# Fitting a nanobody to a mixed surface on CodY

A surface that mixes charged side chains, greasy patches and exposed backbone is an awkward thing to bind. Covering the greasy parts also strips water from their polar neighbours, which then need new partners at the right distance and angle. That was the problem posed by a site made of helices, strands and loops on CodY, a global transcriptional regulator from Tumebacillus.

The target sequence: MELLSKTRVINKLLQRAEGMRVGFEELVGTLRDIVFCNVFLIHPDGAVLGHALAETSDFVQLPRDINGAHAAPRDFVQRMQREERTLMNIREATPFCAAGTGDTCWTMIPISSSNDRIGTLLLTRRSGEFTEEDVVLAEYSATVIGMEMMRQTLDRQIQEGRERSVVQMAVSSLSYSELEAVDHIFAELNGREGLLVASRIADRAGITRSVIVNALRKLESAGVVEARSLGMKGTHIKILNEKLMPMLEAIKSR

The starting nanobody: DVQLVESGGGLVQPGGSLRLSCVASGFTFSKYAMGWVRQAPGKGLEWVSEIDKKGDTDYADSVKGRFAISRDNAKNTLYLQMNRLKPEDTAVYYCARGEEYDGILIYAGQGTQVTVSS

Modelled complex:
Amino acid sequence: MELLSKTRVINKLLQRAEGMRVGFEELVGTLRDIVFCNVFLIHPDGAVLGHALAETSDFVQLPRDINGAHAAPRDFVQRMQREERTLMNIREATPFCAAGTGDTCWTMIPISSSNDRIGTLLLTRRSGEFTEEDVVLAEYSATVIGMEMMRQTLDRQIQEGRERSVVQMAVSSLSYSELEAVDHIFAELNGREGLLVASRIADRAGITRSVIVNALRKLESAGVVEARSLGMKGTHIKILNEKLMPMLEAIKSR
Amino acid sequence: DVQLVESGGGLVQPGGSLRLSCVASGFTFSKYAMGWVRQAPGKGLEWVSEIDKKGDTDYADSVKGRFAISRDNAKNTLYLQMNRLKPEDTAVYYCARGEEYDGILIYAGQGTQVTVSS
């Protein structure tokens, strides 16, 4: 049975996703090959997370945002976000089909988790309508894609919590005078990194050099910053943990 | 007390090679960036090269491709391999320690004389 073997191809990708990262390009590429259509995975903010083309560029276009990244127009995304169910065999223009190619046949599958829309799977094809079997495969693929999207979100949340904990421990090790000196230290940085000279900061701020050095030593020891000597040019400091500056600002606001 | 003892200088012909050594004591060598500065006759100090505590190196444009700085933390020793020496490299060479989180190099040794002459 053709449907059964196509389902098994999707199951293989699910098994791999459990043991290793599977890119969205591979997931949508598999669906393209099974259904023989163009496939677009669209984030709720409009970004195209992955796409796979079965047809020529004279039928297909790939919209871009102001930064040049593949993205669907905002009005199209908002329209798709209103649809809670699969829209099958729609013959309206989309931003993913070239102008003047006539009405294209497209199918849209919402990807949701806990009533939250987390993505949209868009299938387009010139070569006829999508069958019920095609839509079954696409909906199953959308479930697999949704599971991977949720796993990536959870992994990110766990990593951010770890980063926050490291910063909290490092900052709690600073004395009151070292915390005060940190404002002067990071005023020398342009963004996340920059060149500093501890003795110059000390002179400018009217604090002892040892307070600045001790603060930097504690932050570097905790792995929150990195220091590299550039000789007479000074010391290059790079913030390794991006939770540092928000934590420091929260302490100042208390 | 910081002590830096340079050695390995001497008289050499243009195109020759020398290897300078600096034995450090009085501080935890592996925690500091180390470097070389030099002073030609009648001139001020010139920065030559540095190596940070992670082993990353940097060089003055006048010596890039000819000089190689290295360190052996187990022996508290800094090295400068000088190849394709030119008369312009004639100077007293000083080993220097970088201060933590600062741009100041300190040197405490007598230096070692390098003379490049035909």
């Amino acid at each position: 049975m053709e449907l059964l073997s196509k389902t098994r191809v999707i199951n293989k990708l699910l098994q791999r996703a459990e043991g290793m990262r599977v890119g969205f390009e591979e997931l949508v590429g598999t669906l393209r090959d099974i259904v023989f259509c163009n496939v677009f995975l669209i984030h709720p903010d409009g970004a195209v997370l992955g796409h796979a083309l079965a047809e020529t560029s004279d039928f297909v276009q790939l919209p871009r945002d102001i930064n040049g990244a593949h993205a669907a127009p905002r009005d199209f995304v908002q329209r798709m976000q209103r649809e809670e169910r699969t829209l099958m065999n729609i013959r309206e223009a989309t931003p993913f089909c070239a102008a003047g190619t006539g009405d294209t046949c497209w199918t849209m599958i919402p990807i949701s988790s806990s009533n939250d829309r987390i993505g949209t799977l868009l299938l387009t094809r010139r070569s006829g309508e999508f069958t019920e079997e095609d839509v079954v495969l696409a909906e199953y693929s959308a479930t697999v894609i949704g599971m991977e999207m949720m796993r990536q979100t959870l992994d990110r949340q766990i990593q951010e919590g770890r980063e926050r904990s490291v910063v909290q421990m490092a900052v709690s090790s600073l004395s009151y005078s070292e915390l005060e000196a940190v404002d002067h230290i990071f005023a020398e940085l342009n963004g996340r990194e920059g060149l500093l000279v501890a003795s110059r900061i000390a002179d400018r701020a009217g604090i002892t050099r040892s307070v600045i050095v001790n603060a930097l030593r504690k932050l570097e020891s905790a792995g929150v910053v990195e220091a590299r000597s550039l000789g007479m040019k000074g010391t290059h400091i790079k913030i390794l943990n991006e939770k540092l500056m928000p934590m420091l600002e929260a302490i100042k606001s208390r | 007390d910081v002590q830096l003892v340079e050695s390995g200088g001497g008289l050499v012909q243009p195109g020759g090679s020398l290897r300078l050594s600096c034995v450090a004591s009085g501080f935890t060598f592996s925690k500091y960036a180390m470097g070389w500065v030099r002073q030609a006759p009648g001139k001020g100090l010139e920065w030559v090269s540095e190596i940070d505590k992670k082993g990353d190196t940097d060089y003055a444009d006048s010596v890039k491709g000819r000089f190689a700085i290295s360190r052996d933390n187990a022996k508290n020793t800094l090295y400068l391999q000088m190849n394709r020496l030119k008369p312009e490299d004639t100077a007293v060479y000083y080993c220097a320690r970088g201060e933590e989180y600062d741009g100041i190099l300190i040197y405490a040794g007598q230096g070692t004389q390098v003379t490049v002459s035909s």

All structures and binding changes described here were predicted by a computational model, and none was measured. Each candidate was made from the best design so far, called the reference, and compared with it. Residues are numbered sequentially along each chain, without an antibody numbering scheme.

## 1. Gly103→Leu

The first mutation put leucine in place of a flexible glycine in CDR3, the nanobody's third binding loop. The model could not place the starting design on CodY with confidence, so Gly103 had no assignable contacts. The candidate ranked lower. Its position was also uncertain, and the starting design remained the reference.

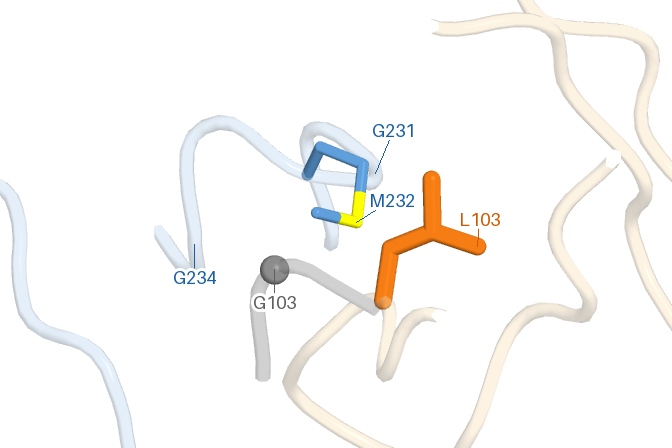
Gly103→Leu is shown near target Gly231, Met232 and Gly234, with the old side chain in gray, the new one in orange and target residues in blue. The close-ups each come from a single predicted structure, whose polar contacts are dashed; the discussion ignores those that don't recur across predictions.

## 2. Asp56→Asn and Gly103→Asn

This pair removed a negative charge from the second binding loop, CDR2, and added an amide to CDR3. Neither original residue had a known partner. Predicted binding was weaker. No dependable pose emerged, and the effects of the two mutations could not be separated.

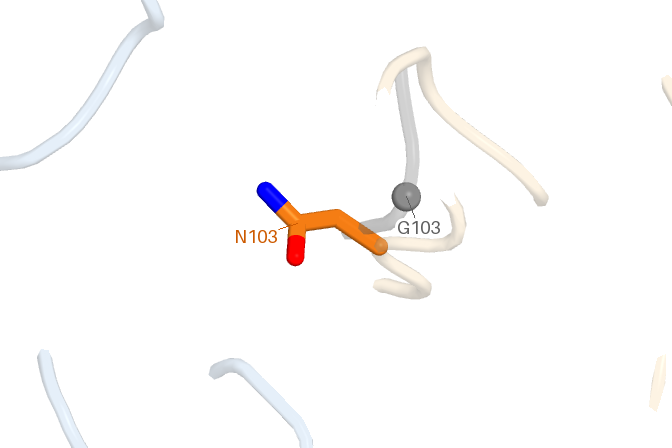
Gly103→Asn is shown with the old binder laid onto the new pose and no target residue close enough to draw.

## 3. Glu99→Leu and Glu100→Ala

Two adjacent CDR3 glutamates, their contacts unresolved, became nonpolar residues. The candidate came out behind in the prediction and did not settle on the target. Losing acids might be costly at a site bearing several arginines, though no reliable structure supported that inference.

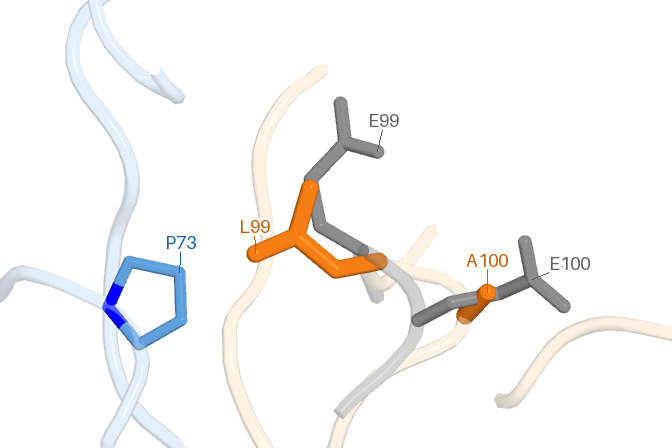
Glu99→Leu and Glu100→Ala appear with target Pro73, the old binder laid onto the new pose.

## 4. Tyr101→Asn

Tyr101, in the middle of CDR3 and without an established partner, traded its aromatic ring for a small amide. By the model, this design was less likely to bind. Its placement was too doubtful to reveal why.

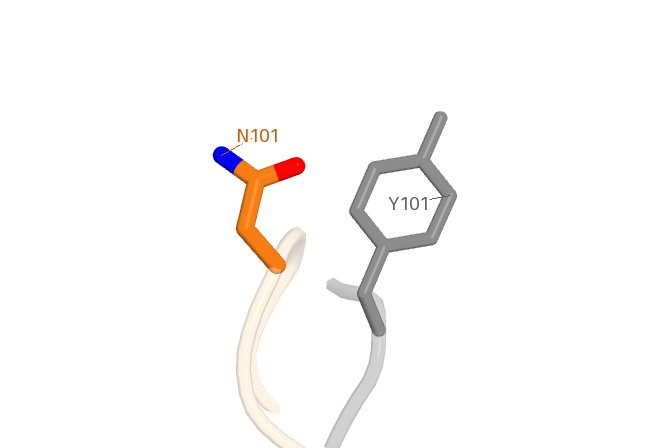
Tyr101→Asn is shown with the old binder overlaid on the new pose and no target residue in drawing range.

## 5. Tyr101→Arg

The same unplaced tyrosine became arginine, which is also large but is flexible and positively charged. This candidate ranked below the reference. Again, there was no trustworthy interface to interpret.

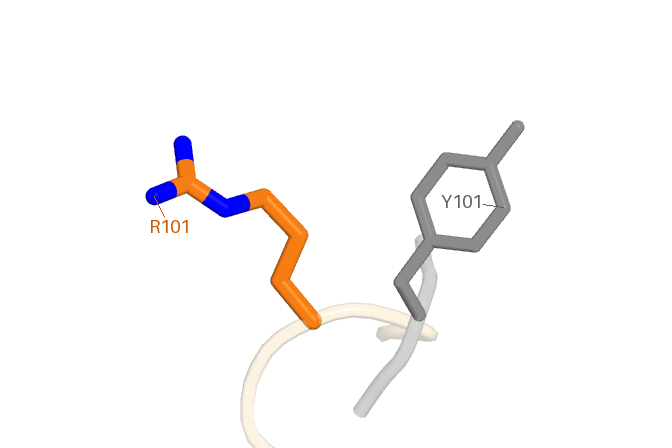
Tyr101→Arg appears with the old binder fitted onto the new pose, too far from any target residue for one to be drawn.

## 6. Tyr101→Ile

Isoleucine offered a branched hydrocarbon in place of Tyr101, whose contacts were still unknown. Predicted binding weakened, and the pose stayed unresolved. Hydrophobic character alone was apparently no substitute for tyrosine.

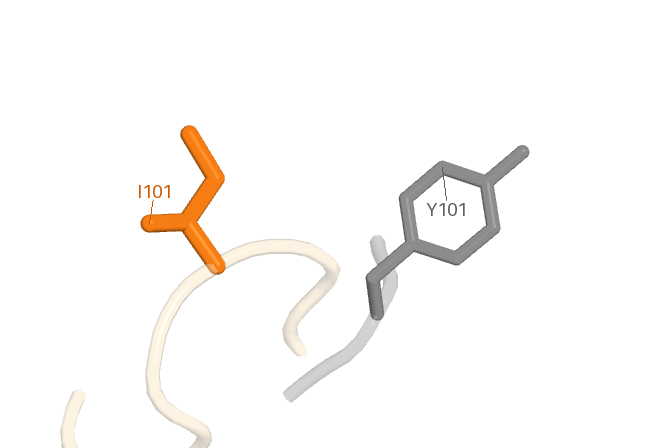
Tyr101→Ile is shown with the old binder laid onto the new pose and no target residue near enough to include.

## 7. Glu100→Leu

Here Glu100, with no defined contacts, became leucine while its neighbour Glu99 stayed acidic. The model put the candidate behind the reference. It found no convincing pose, but the single change suggested that this glutamate had some value of its own.

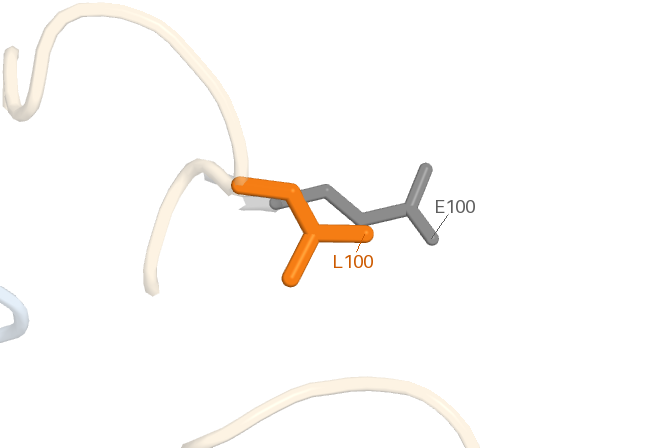
Glu100→Leu appears with the old binder overlaid on the new pose and no target residue close enough to show.

## 8. Tyr101→Leu

Leucine, which branches at the same carbon as tyrosine, replaced the still unplaced Tyr101. The design ranked lower and remained without a reliable position. With amide, cationic and two aliphatic replacements all behind, the ring, its hydroxyl or both seemed to matter.

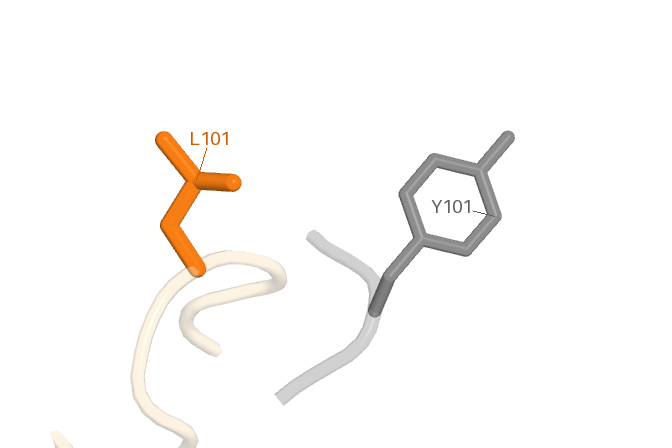
Tyr101→Leu is shown with the old binder set onto the new pose and no target residue within drawing distance.

## 9. Gly103→Phe and Ile104→Glu

An aromatic ring and an acid entered CDR3 at two positions with no known contacts. The pair made binding less likely, by the model. The pose was uncertain, neither mutation could be blamed individually, and the starting design stayed the reference.

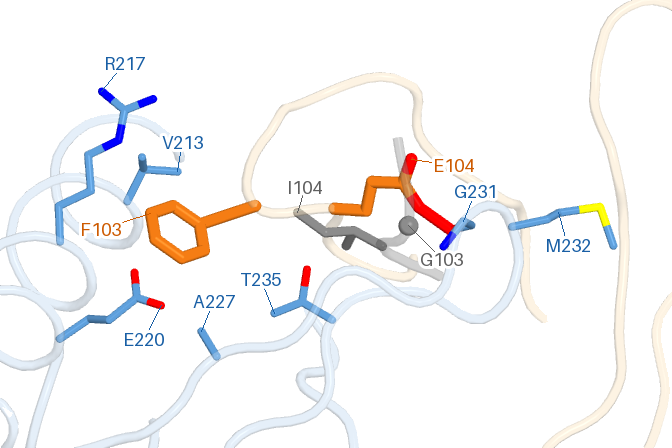
Gly103→Phe and Ile104→Glu appear with target residues including Val213, Arg217, Glu220 and Met232, the old binder laid onto the new pose.

## 10. Ile104→Arg

Hydrophobic Ile104, which had no assignable partner, became a positively charged arginine. The candidate came out ahead in the prediction and became the reference.

The model could now place the nanobody on CodY. Curiously, Arg104 lay close to the target's Arg209, a pairing of like charges that does not explain the gain. The arginine may have changed the shape or charge balance of the acidic CDR3, but that is conjecture.

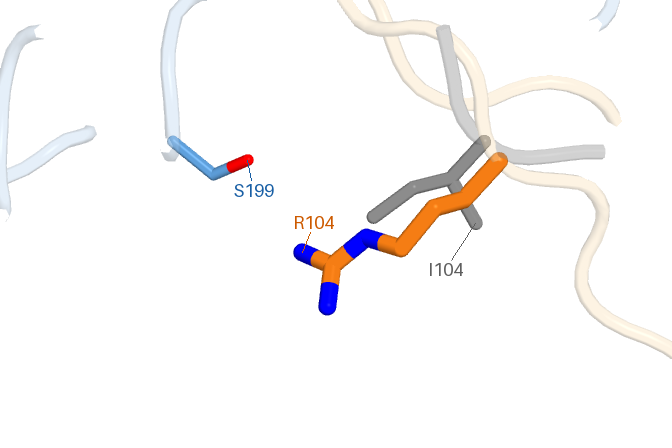
Ile104→Arg is shown beside target Ser199.

## 11. Gly103→Asn

With Arg104 in place, Gly103 became asparagine. The glycine had only grazed the target's Val197, Gly231, Met232 and Gly234. Predicted binding was stronger, and the mutation was kept.

Asn103 rested against Val197 and Met232 and formed a hydrogen bond to the Met232 backbone. It probably filled space that glycine left empty while satisfying a polar group. The same mutation had been part of losing candidate 2, but there it came with Asp56→Asn and without Arg104. A loss in one setting need not rule a mutation out.

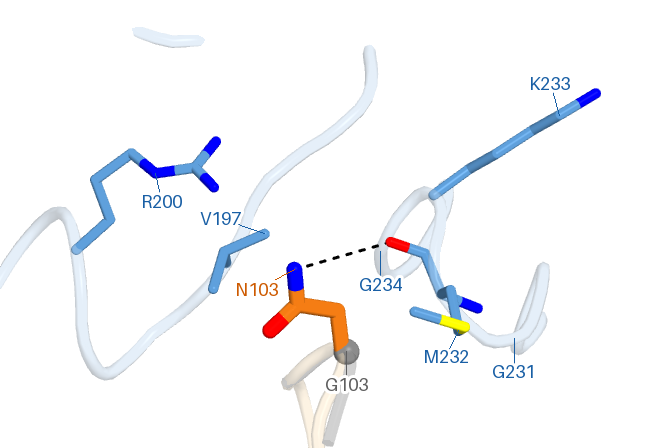
Gly103→Asn is shown among target residues including Val197, Gly231, Met232 and Gly234.

## 12. Asp102→Met

Methionine replaced Asp102 in CDR3. The aspartate had sat against the target's Ser199, hydrogen bonding to both its side chain and its backbone, and had formed a salt bridge with Arg209. Its own backbone bonded to target Thr235. The candidate ranked far lower and was dropped.

The model no longer found a dependable pose. Methionine has no charge and cannot reproduce a carboxylate's hydrogen bonds, so the mutation most likely removed an anchor for the whole loop.

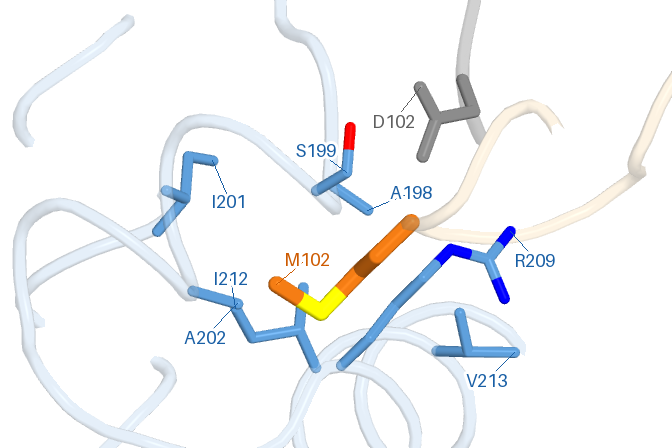
Asp102→Met is shown with the variant laid onto the earlier design's pose, near target residues including Ala198, Ser199, Arg209 and Val213.

## 13. Ala33→Ile

Ala33, in the first binding loop, had made only glancing contact with the target's Ser229 and was enlarged to isoleucine. Predicted binding was about the same, so the reference kept alanine.

Ile33 did press against Ser229. A hydrocarbon probably gains little from covering a small polar residue, so closer contact need not improve a design.

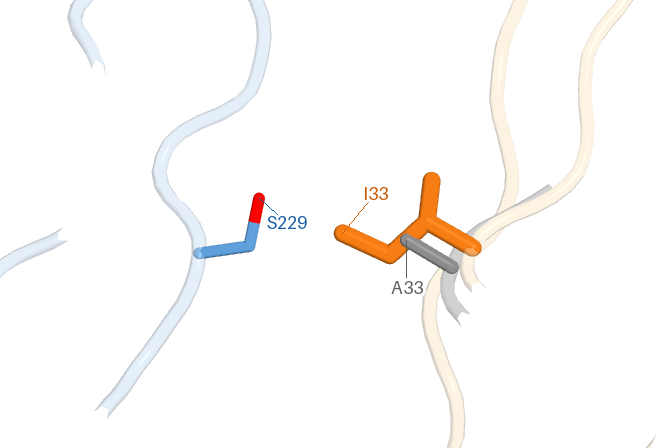
Ala33→Ile is shown next to target Ser229.

## 14. Asp56→Tyr and Asp58→Asn

Two aspartates in the CDR2 region changed together. Asp56 had formed a salt bridge with the target's Arg228, while Asp58 had no consistent partner. This design was more likely to bind, by the model, and both mutations were carried forward.

Tyr56 lay against Arg228, and Asn58 touched target Leu230 and hydrogen bonded to the backbone of Ser229. Nearby, the nanobody's Asp52 settled against Ser229 and also bonded to its backbone, while its Lys54 gained a salt bridge with target Glu220. Aromatic rings pair well with arginine, and removing two acids may have eased repulsion within the loop, letting it fit the target's strand. This comparison could not divide the credit.

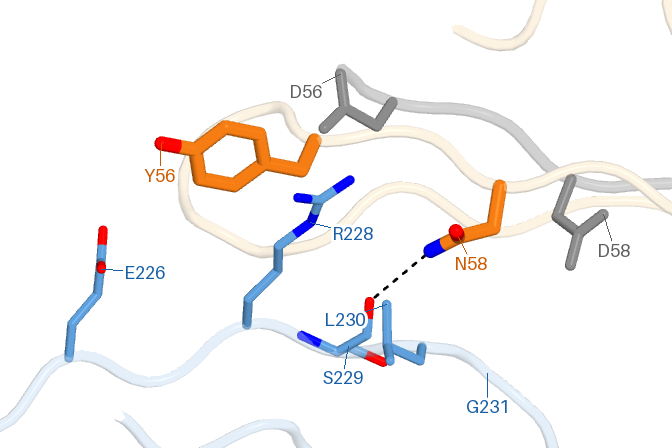
Asp56→Tyr and Asp58→Asn are shown along target Glu226, Arg228, Ser229, Leu230 and Gly231.

## 15. Leu105→Tyr

Leu105, a CDR3 residue with no lasting target contact, became tyrosine. The candidate ranked higher and took over as the reference.

Tyr105 reached the target's Met232, whose flexible, sulfur-bearing side chain is a good partner for an aromatic ring. Elsewhere, the nanobody's Glu50 gained a hydrogen bond to the backbone of target Gly231. Bonds from Tyr101 to the target's Arg217 backbone, and from the Asp102 backbone to target Thr235, were lost. The new contacts plausibly outweighed those losses.

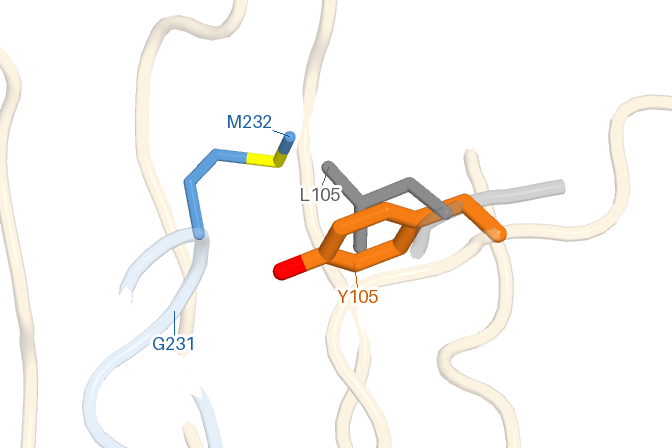
Leu105→Tyr is shown with target Gly231 and Met232.

## 16. Tyr56→Asp

Tyr56, which had rested on the target's Arg228, reverted to aspartate while Asn58 stayed. The candidate fell behind in the prediction, and tyrosine was retained.

Asp56 only brushed Arg228, without recovering its earlier salt bridge. The nanobody's Asp52 and Asn58 lost their hydrogen bonds to the target's Ser229 backbone, and its Lys54 switched from target Glu220 to Glu226. The two bonds lost in candidate 15 returned, but evidently did not compensate. The reversal isolated a contribution from Tyr56 in this setting, probably through holding CDR2 against the strand.

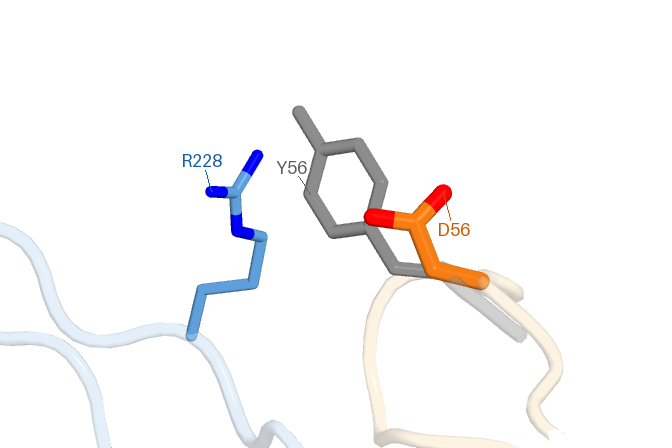
Tyr56→Asp is shown beside target Arg228.

## The resulting design

Candidate 15 was the best overall, with predicted binding far stronger than that of the starting nanobody. It carried Asp56→Tyr, Asp58→Asn, Gly103→Asn, Ile104→Arg and Leu105→Tyr, and its interface was modelled with confidence.

Its sequence: DVQLVESGGGLVQPGGSLRLSCVASGFTFSKYAMGWVRQAPGKGLEWVSEIDKKGYTNYADSVKGRFAISRDNAKNTLYLQMNRLKPEDTAVYYCARGEEYDNRYIYAGQGTQVTVSS

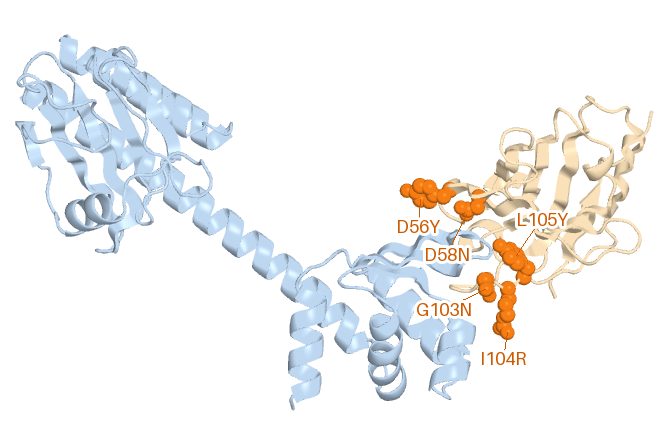
The whole final complex is shown with CodY in pale blue, the nanobody in pale orange and the side chains that differ from the start as orange spheres.

## What CodY wants from a binder

Against the target's helices, the predictions favored acids surrounding an aromatic residue. The nanobody's Glu99 and Asp102 paired with target Arg209, and its Glu100 with Arg217, while Asp102 also hydrogen bonded to Ser199. Between these acids, Tyr101 lay against the target's Val213, Leu216, Arg217 and Ala227 and hydrogen bonded to Glu220, a double role that may explain why its replacements lost. The nanobody's Lys53 and Lys54 supplied positive partners for that glutamate.

Along the target's strand and neighbouring loop, the predictions favored rings against long side chains and small polar groups against backbone. The binder's Tyr56 met Arg228, and its Trp47 and Tyr105 met Met232. Its Asp52, Asn58 and Asn103 bonded to target backbone, as did Glu50, although Asn58 was never tested alone. Arginine was preferred to isoleucine at binder position 104, where it ended up against target Ser199, but the reason remained unclear.

The change most strongly disfavored was exchanging Asp102 for a nonpolar methionine. The predictions also argued against replacing Tyr101, making Glu100 hydrophobic or returning position 56 to aspartate, and saw no benefit in isoleucine at position 33. They favored keeping the acidic and aromatic core of CDR3 intact and building well-matched contacts around it.